# Mutating a nanobody against a molybdopterin synthase sulfur carrier subunit

The target was the molybdopterin synthase sulfur carrier subunit from Planctomycetaceae, or possibly one domain of it, and the binder was a 118-residue nanobody.

Target sequence: MNNTSTITIRLFATLREIVGQDQLTFLWHDGLTIAELKQTLLQTYPELEPQFKAIMMARNCSYCKEAQVLQPDDEIAFIPPVSGG

Starting nanobody: QVQLQESGGGLVQAGGSLRLSCAGSGRFDSISQMAWFRQAPGKEREFVSSILWRGNSGVYRDSVKGRFTIARDNAANAVYLQMNSLKPEDTAVYYCAAADQYTPRAYWGQGTQVTVSS

Co-folded model of the target and the binder:
Amino acid sequence: MNNTSTITIRLFATLREIVGQDQLTFLWHDGLTIAELKQTLLQTYPELEPQFKAIMMARNCSYCKEAQVLQPDDEIAFIPPVSGG
Amino acid sequence: QVQLQESGGGLVQAGGSLRLSCAGSGRFDSISQMAWFRQAPGKEREFVSSILWRGNSGVYRDSVKGRFTIARDNAANAVYLQMNSLKPEDTAVYYCAAADQYTPRAYWGQGTQVTVSS
Repeated sequence: MNNTSTITIRLFATLREIVGQDQLTFLWHDGLTIAELKQTLLQTYPELEPQFKAIMMARNCSYCKEAQVLQPDDEIAFIPPVSGG
Repeated sequence: QVQLQESGGGLVQAGGSLRLSCAGSGRFDSISQMAWFRQAPGKEREFVSSILWRGNSGVYRDSVKGRFTIARDNAANAVYLQMNSLKPEDTAVYYCAAADQYTPRAYWGQGTQVTVSS
């Protein structure tokens, strides 16, 4: 059985504080998008909603959009805006 | 290590209901997400539903929304799938899966057969 694929989500700054962890592992499935990851997180951590309005998203260190379809073993970073403000 | 065992499958007529259970054993303190997948003969395994291990509600593939409900019981290391208004298209082997927060490995059960007759 070779269906051991997952997605790693990295959480920084305020997102890490809200979730209480600096990363989460999600099960990958065909058609999985960043939008689905965000929806899944919001159902458990509604405090993330204002944070997600200004969030930048990166897939494997390259900026991407919410509709990005994910592949097995992808690493997704949710990067809040620069905290200088 | 985590081990998962599904139960509750069987034969049911269309329109009927089944409740699947997934019992976990082993070290569950680092599990981040539980999910149900299914695979019909000759088809690829497909996502059905998932729930974060700390979450109270799940996400669902569109074709089962409103008919299926995922639930967790952390004290019992268990996740459940309540399946209502079953259709012949829901016929498949249903697999429980778990993601660990700290390792890039998914854990899978052996599966339980659900057969929905018309």

The site comprised a target strand from Gln23 to Leu27, a helix bearing Thr40 to Thr44, and neighboring residues including the N-terminus. The nanobody's CDR1 and CDR3 loops lay along the strand, while CDR2 faced the helix. Numbering is sequential along each chain and follows no antibody scheme.

All structures and outcomes here are computed predictions, not laboratory measurements. Each mutant was made from, and compared with, the running best.

## Gly55Tyr and Gln101Thr

Gly55Tyr in CDR2, combined with Gln101Thr in CDR3, was predicted to weaken binding greatly. Tyrosine packed against target Thr44, which glycine had only grazed. Thr101 kept the backbone hydrogen bonds to target Gln23 and Thr25 but lost the bond to Gln21. The binder's Leu52 and Val59 also gave up helix contacts, suggesting that CDR2 had been displaced.

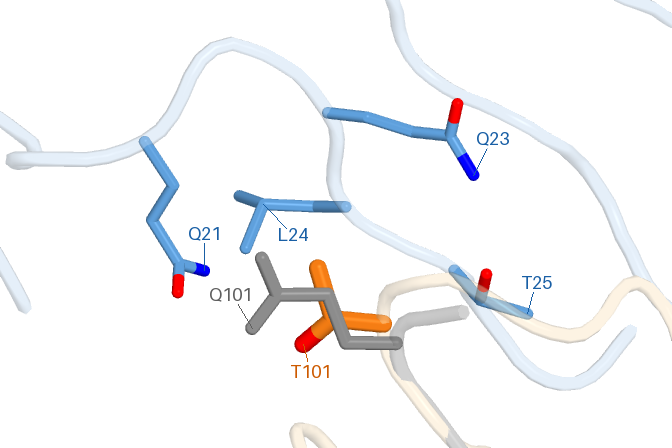
Gln101Thr beside target Gln21 and Gln23 to Thr25, with the old side chain gray, the new one orange and the target blue. Only one of the repeated predictions is pictured each time, with dashes for its possible hydrogen bonds; a bond that most other predictions lack is treated as absent in the text.

## Val59Ser and Ala99Gly

The pair Val59Ser and Ala99Gly was computed to be highly unfavorable. In CDR2, Ser59 exchanged packing on target Gln39 and Thr40 for hydrogen bonds to Thr40 and Gln43. In CDR3, glycine lacked the methyl group that had rested on target Thr25, Phe26 and Leu27. The new polar bonds apparently could not repay the lost packing.

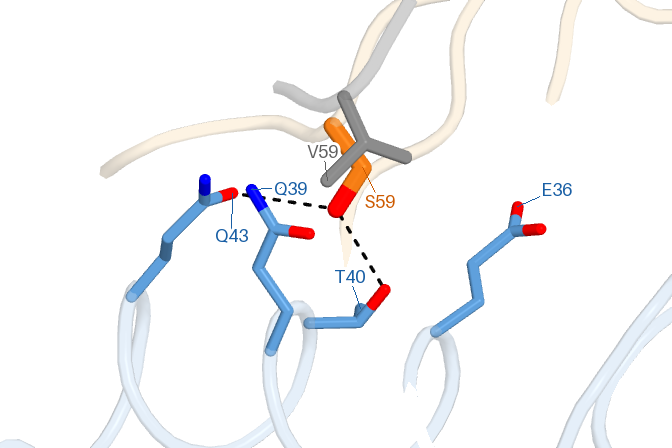
Val59Ser with target Glu36, Gln39, Thr40 and Gln43.

## Ser32Leu

Ser32Leu, a lone mutation in CDR1, was predicted to be very harmful. Serine had hydrogen-bonded to the backbone of target Thr25, whereas leucine packed on Leu24 and had no hydroxyl to offer. Although CDR3 gained backbone bonds, the result suggested that this strand needed a polar partner at binder position 32.

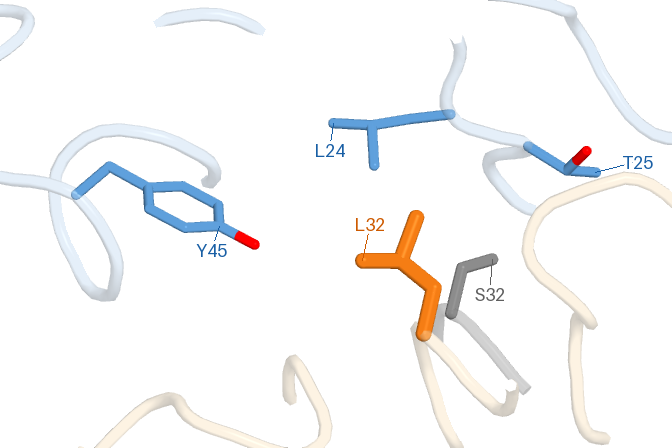
Ser32Leu with target Leu24, Thr25 and Tyr45.

## Gly55Thr and Ala106Gln

Together, Gly55Thr and Ala106Gln were predicted to impair binding severely. Gly55 had brushed target Thr44, and Ala106 in CDR3 had packed on Thr4. Both side chains grew, but the mutant could not be placed reliably on the target, so the cause remained unknown.

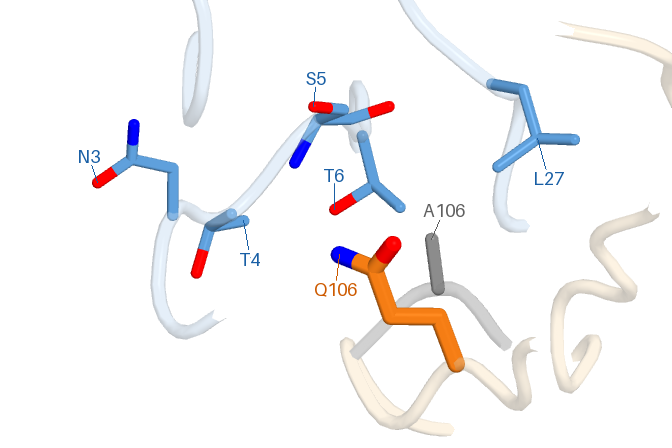
Ala106Gln with target Asn3 to Thr6 and Leu27.

## Gly55Asn and Ala97Ile

Gly55Asn with Ala97Ile was computed to be strongly unfavorable. Ala97, at the base of CDR3, had packed on target Leu27, where branched isoleucine may have lacked room. With no trustworthy model of the complex, and position 55 also changed, this was only a guess.

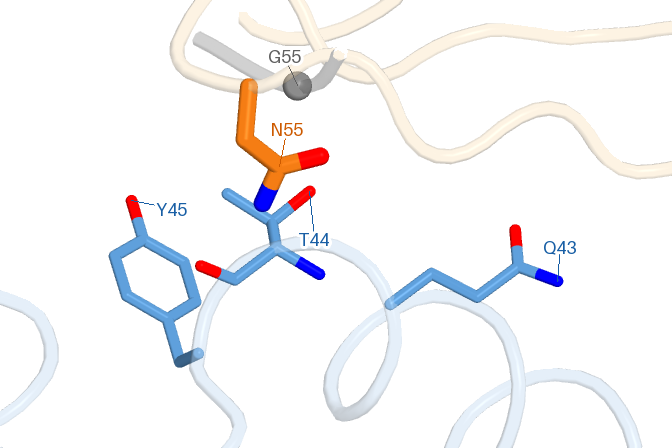
Gly55Asn, overlaid on the earlier design's pose, with target Gln43, Thr44 and Tyr45.

## Arg54Met and Gly55Ser

The adjacent CDR2 mutations Arg54Met and Gly55Ser were predicted to weaken binding. Ser55 packed on target Thr44 and hydrogen-bonded to it. Methionine, however, could not replace arginine's bond to the backbone of target Val19, and binder Gln101 lost its bond to Gln23. These losses may have outweighed the gain.

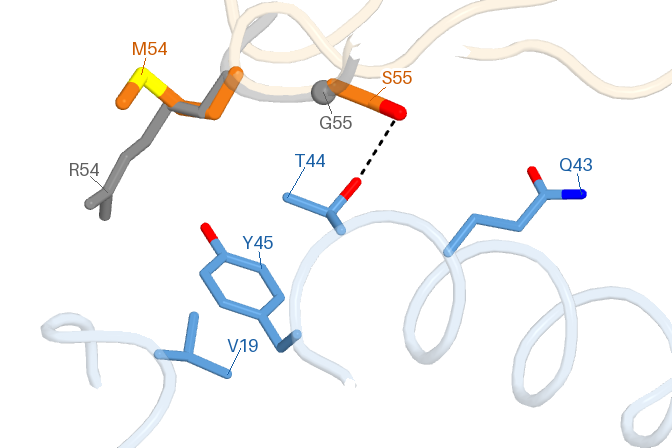
Arg54Met and Gly55Ser with target Val19, Gln43, Thr44 and Tyr45.

## Gly55Ser and Ser57Arg

Pairing Gly55Ser with Ser57Arg was predicted to be harmful. The new side chains packed on target Thr44 and Gln43, respectively, both only lightly touched before. Meanwhile binder Leu52 left Leu41, and Val59 left Gln39. Added contact at the helix end seemed to come at the expense of existing packing.

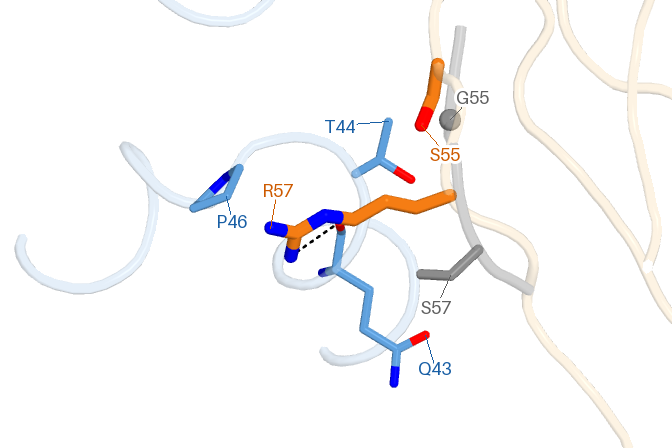
Ser57Arg and Gly55Ser with target Gln43, Thr44 and Pro46.

## Gly58Ser

By itself, Gly58Ser in CDR2 was predicted to impair binding sharply. Either residue made only glancing contact with target Gln43, yet binder Leu52 lost Leu41, and Val59 lost Gln39 and Thr40. Glycine permits backbone angles that other residues resist, so its role here was probably to shape the loop.

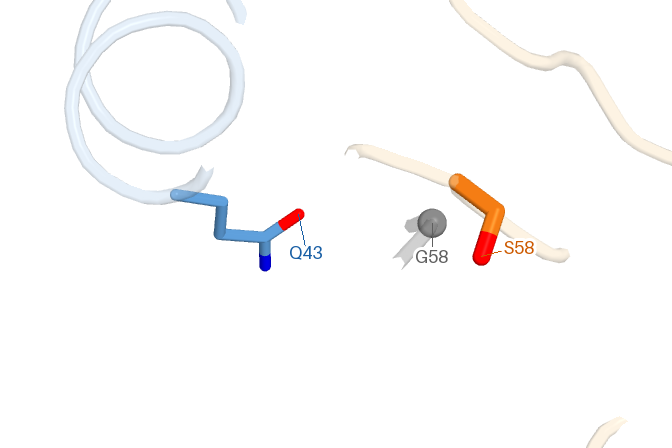
Gly58Ser beside target Gln43.

## Ser32Asn and Gln101His

Ser32Asn with Gln101His was predicted to improve binding. Asparagine preserved the hydrogen bond to the backbone of target Thr25 and added packing on Leu24, combining what serine and leucine had each offered. His101 still bonded to target Gln21 and Thr25 and now packed on Gln21 and Leu24. Its backbone bond to Gln23 disappeared, but binder Tyr102 bonded to Gln21 and Gln23, and Thr103 to Thr25. Closer pairing with the strand plausibly explained the gain, and both mutations entered the running best.

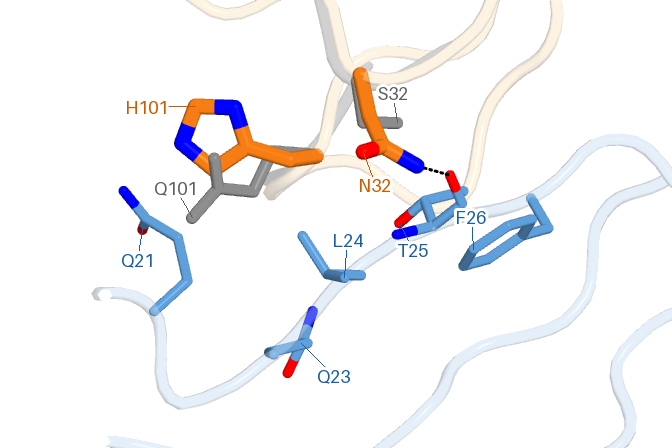
Gln101His and Ser32Asn with target Gln21 and Gln23 to Phe26.

## Asn32Thr and Tyr102Leu

The combination of Asn32Thr and Tyr102Leu was computed to be unfavorable. Thr32 retained the bond to target Thr25 but no longer packed on Leu24. Leu102 made no lasting contact where tyrosine had bonded to Gln21 and Gln23. Binder residues 100, 101 and 103 also lost backbone bonds to Thr25, as though CDR3 had loosened from the strand.

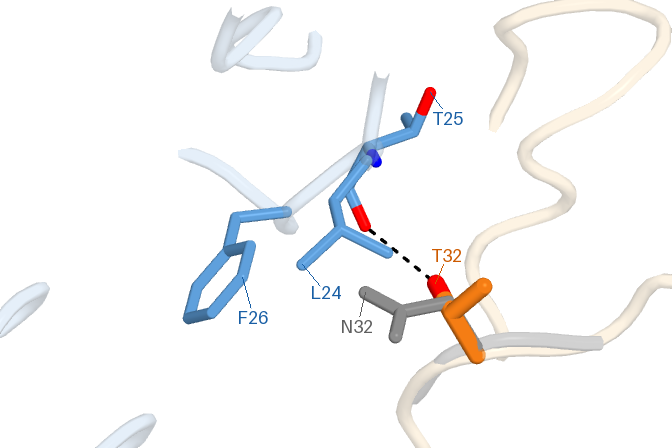
Asn32Thr with target Leu24, Thr25 and Phe26.

## Gln33Glu and Pro104Ala

Gln33Glu in CDR1 and Pro104Ala in CDR3 were jointly predicted to be helpful. Glutamate kept the hydrogen bond to the backbone of target Leu27, while its packing moved from Leu27 to Phe26. Ala104 made a backbone bond to Thr6, which proline had scarcely touched. Binder Ala106 and Trp108 also engaged the target's N-terminus, though CDR3 lost some bonds to Thr25 and Gln21. Removing proline's ring may have let the loop settle differently, but neither mutation was tested alone. Both were carried forward.

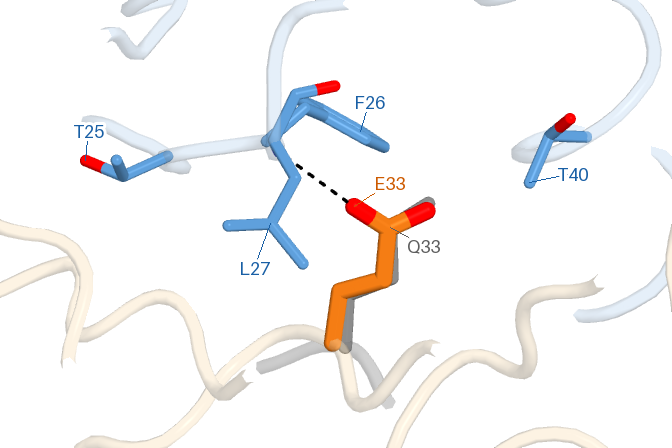
Gln33Glu with target Thr25, Phe26, Leu27 and Thr40.

## Gly55Asp and Ala99Met

Introducing Gly55Asp and Ala99Met was predicted to be extremely harmful. No dependable binding arrangement emerged. Methionine might have crowded alanine's place against target Thr25 to Leu27, or aspartate might have disturbed the loop near Thr44.

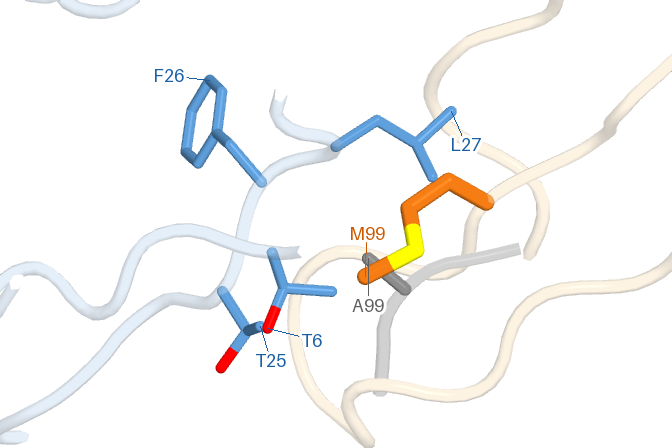
Ala99Met with target Thr6, Thr25, Phe26 and Leu27.

## Leu52Gln and Ala106Ser

Leu52Gln in CDR2, together with Ala106Ser, was predicted to be harmless, leaving binding about the same. Glutamine lost leucine's contact with target Leu41 but still packed on Phe26 and Thr40, presumably through its methylene groups. Ser106 replaced packing on Thr4 with a hydrogen bond to its backbone. The running best was unchanged.

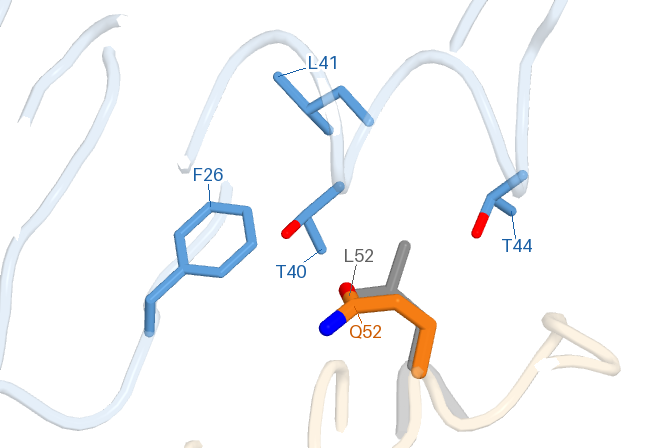
Leu52Gln with target Phe26, Thr40, Leu41 and Thr44.

## His101Asn

The single mutation His101Asn was predicted to strengthen binding. Asparagine gave up the bonds to target Gln21 and Gln23, kept the packing on Leu24 and bonded to the backbone of Thr25. Binder Asp100 also regained its backbone bond to Thr25. A short amide apparently suited the middle of the strand, and reaching Gln21 was dispensable. This mutant became the running best.

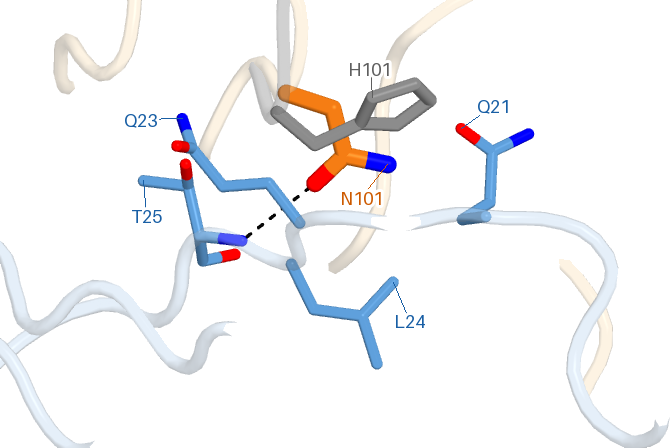
His101Asn with target Gln21, Gln23, Leu24 and Thr25.

## Gly55Pro and Ala106Thr

Gly55Pro plus Ala106Thr was predicted to impair binding. Pro55 lost glycine's faint contact with target Thr44, which binder Leu52 and Trp53 now touched, and Leu52 left Leu41. Thr106 packed on target Leu27, previously only grazed by alanine, while binder Ala99 lost Leu27 and Asn32 stopped packing on Thr25. Either a stiffer CDR2 or added bulk in CDR3 could have shifted the fit.

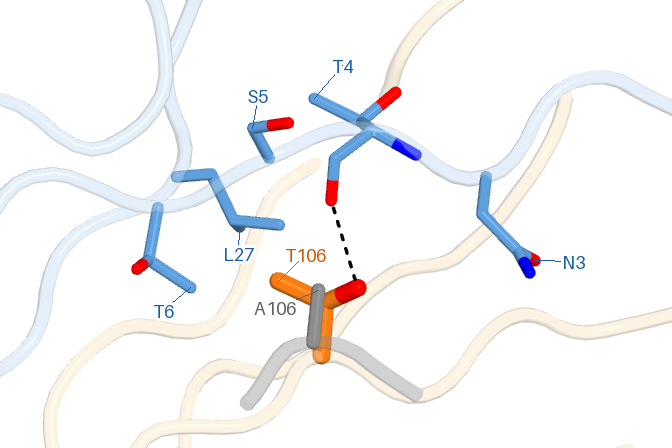
Ala106Thr with target Asn3 to Thr6 and Leu27.

## Asn32Trp and Leu52Asp

Asn32Trp with Leu52Asp was computed to be very unfavorable. Tryptophan spread across target Leu24, Phe26, Leu41 and Tyr45 but forfeited the Thr25 backbone bond. Asp52 left Phe26, Thr40 and Leu41 to pack on and bond to Thr44. Losing that backbone bond and placing a charge beside a largely nonpolar patch were both plausible costs.

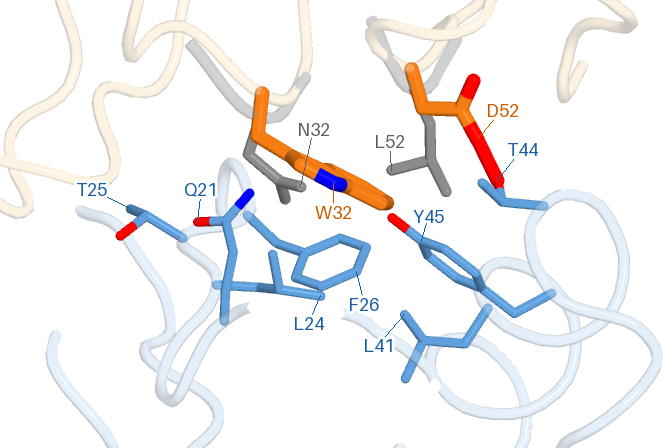
Asn32Trp and Leu52Asp with target Gln21, Leu24 to Phe26, Leu41, Thr44 and Tyr45.

## The resulting design

The best design overall was the His101Asn mutant, which differed from the start by Ser32Asn, Gln33Glu, Gln101Asn and Pro104Ala. It was predicted to bind far better than the starting nanobody, with a confidently modeled interface.

Final nanobody: QVQLQESGGGLVQAGGSLRLSCAGSGRFDSINEMAWFRQAPGKEREFVSSILWRGNSGVYRDSVKGRFTIARDNAANAVYLQMNSLKPEDTAVYYCAAADNYTARAYWGQGTQVTVSS

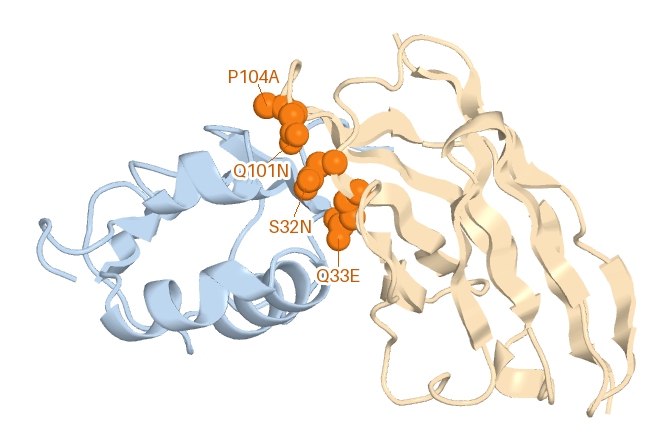
The final complex, with the target pale blue, the binder pale orange and the mutated side chains as orange spheres.

## What the predictions favored

The predictions favored compact polar side chains that hydrogen-bonded to the target's exposed strand. Asparagines at binder positions 32 and 101 each bonded to the Thr25 backbone while packing on Leu24, and Glu33 bonded to the Leu27 backbone. The binder's own backbone joined in at Asp100 and Ala104, engaging target Thr25 and Thr6.

Packing came from the small Ala97 and Ala99 against the strand, framework Phe37 and Phe47 against target His29, and Leu52 and Val59 against the helix. Position 52 accepted an uncharged glutamine, at least alongside Ser106.

The changes to avoid were bulky hydrophobic residues at 32 and serine in place of Gly58. Every mutant that replaced Gly55, resized Ala97 or Ala99, or put aspartate at 52 also fared worse, although each carried a second mutation that could share the blame. Overall, the predictions favored refining hydrogen bonds along the strand while preserving the shape of CDR2.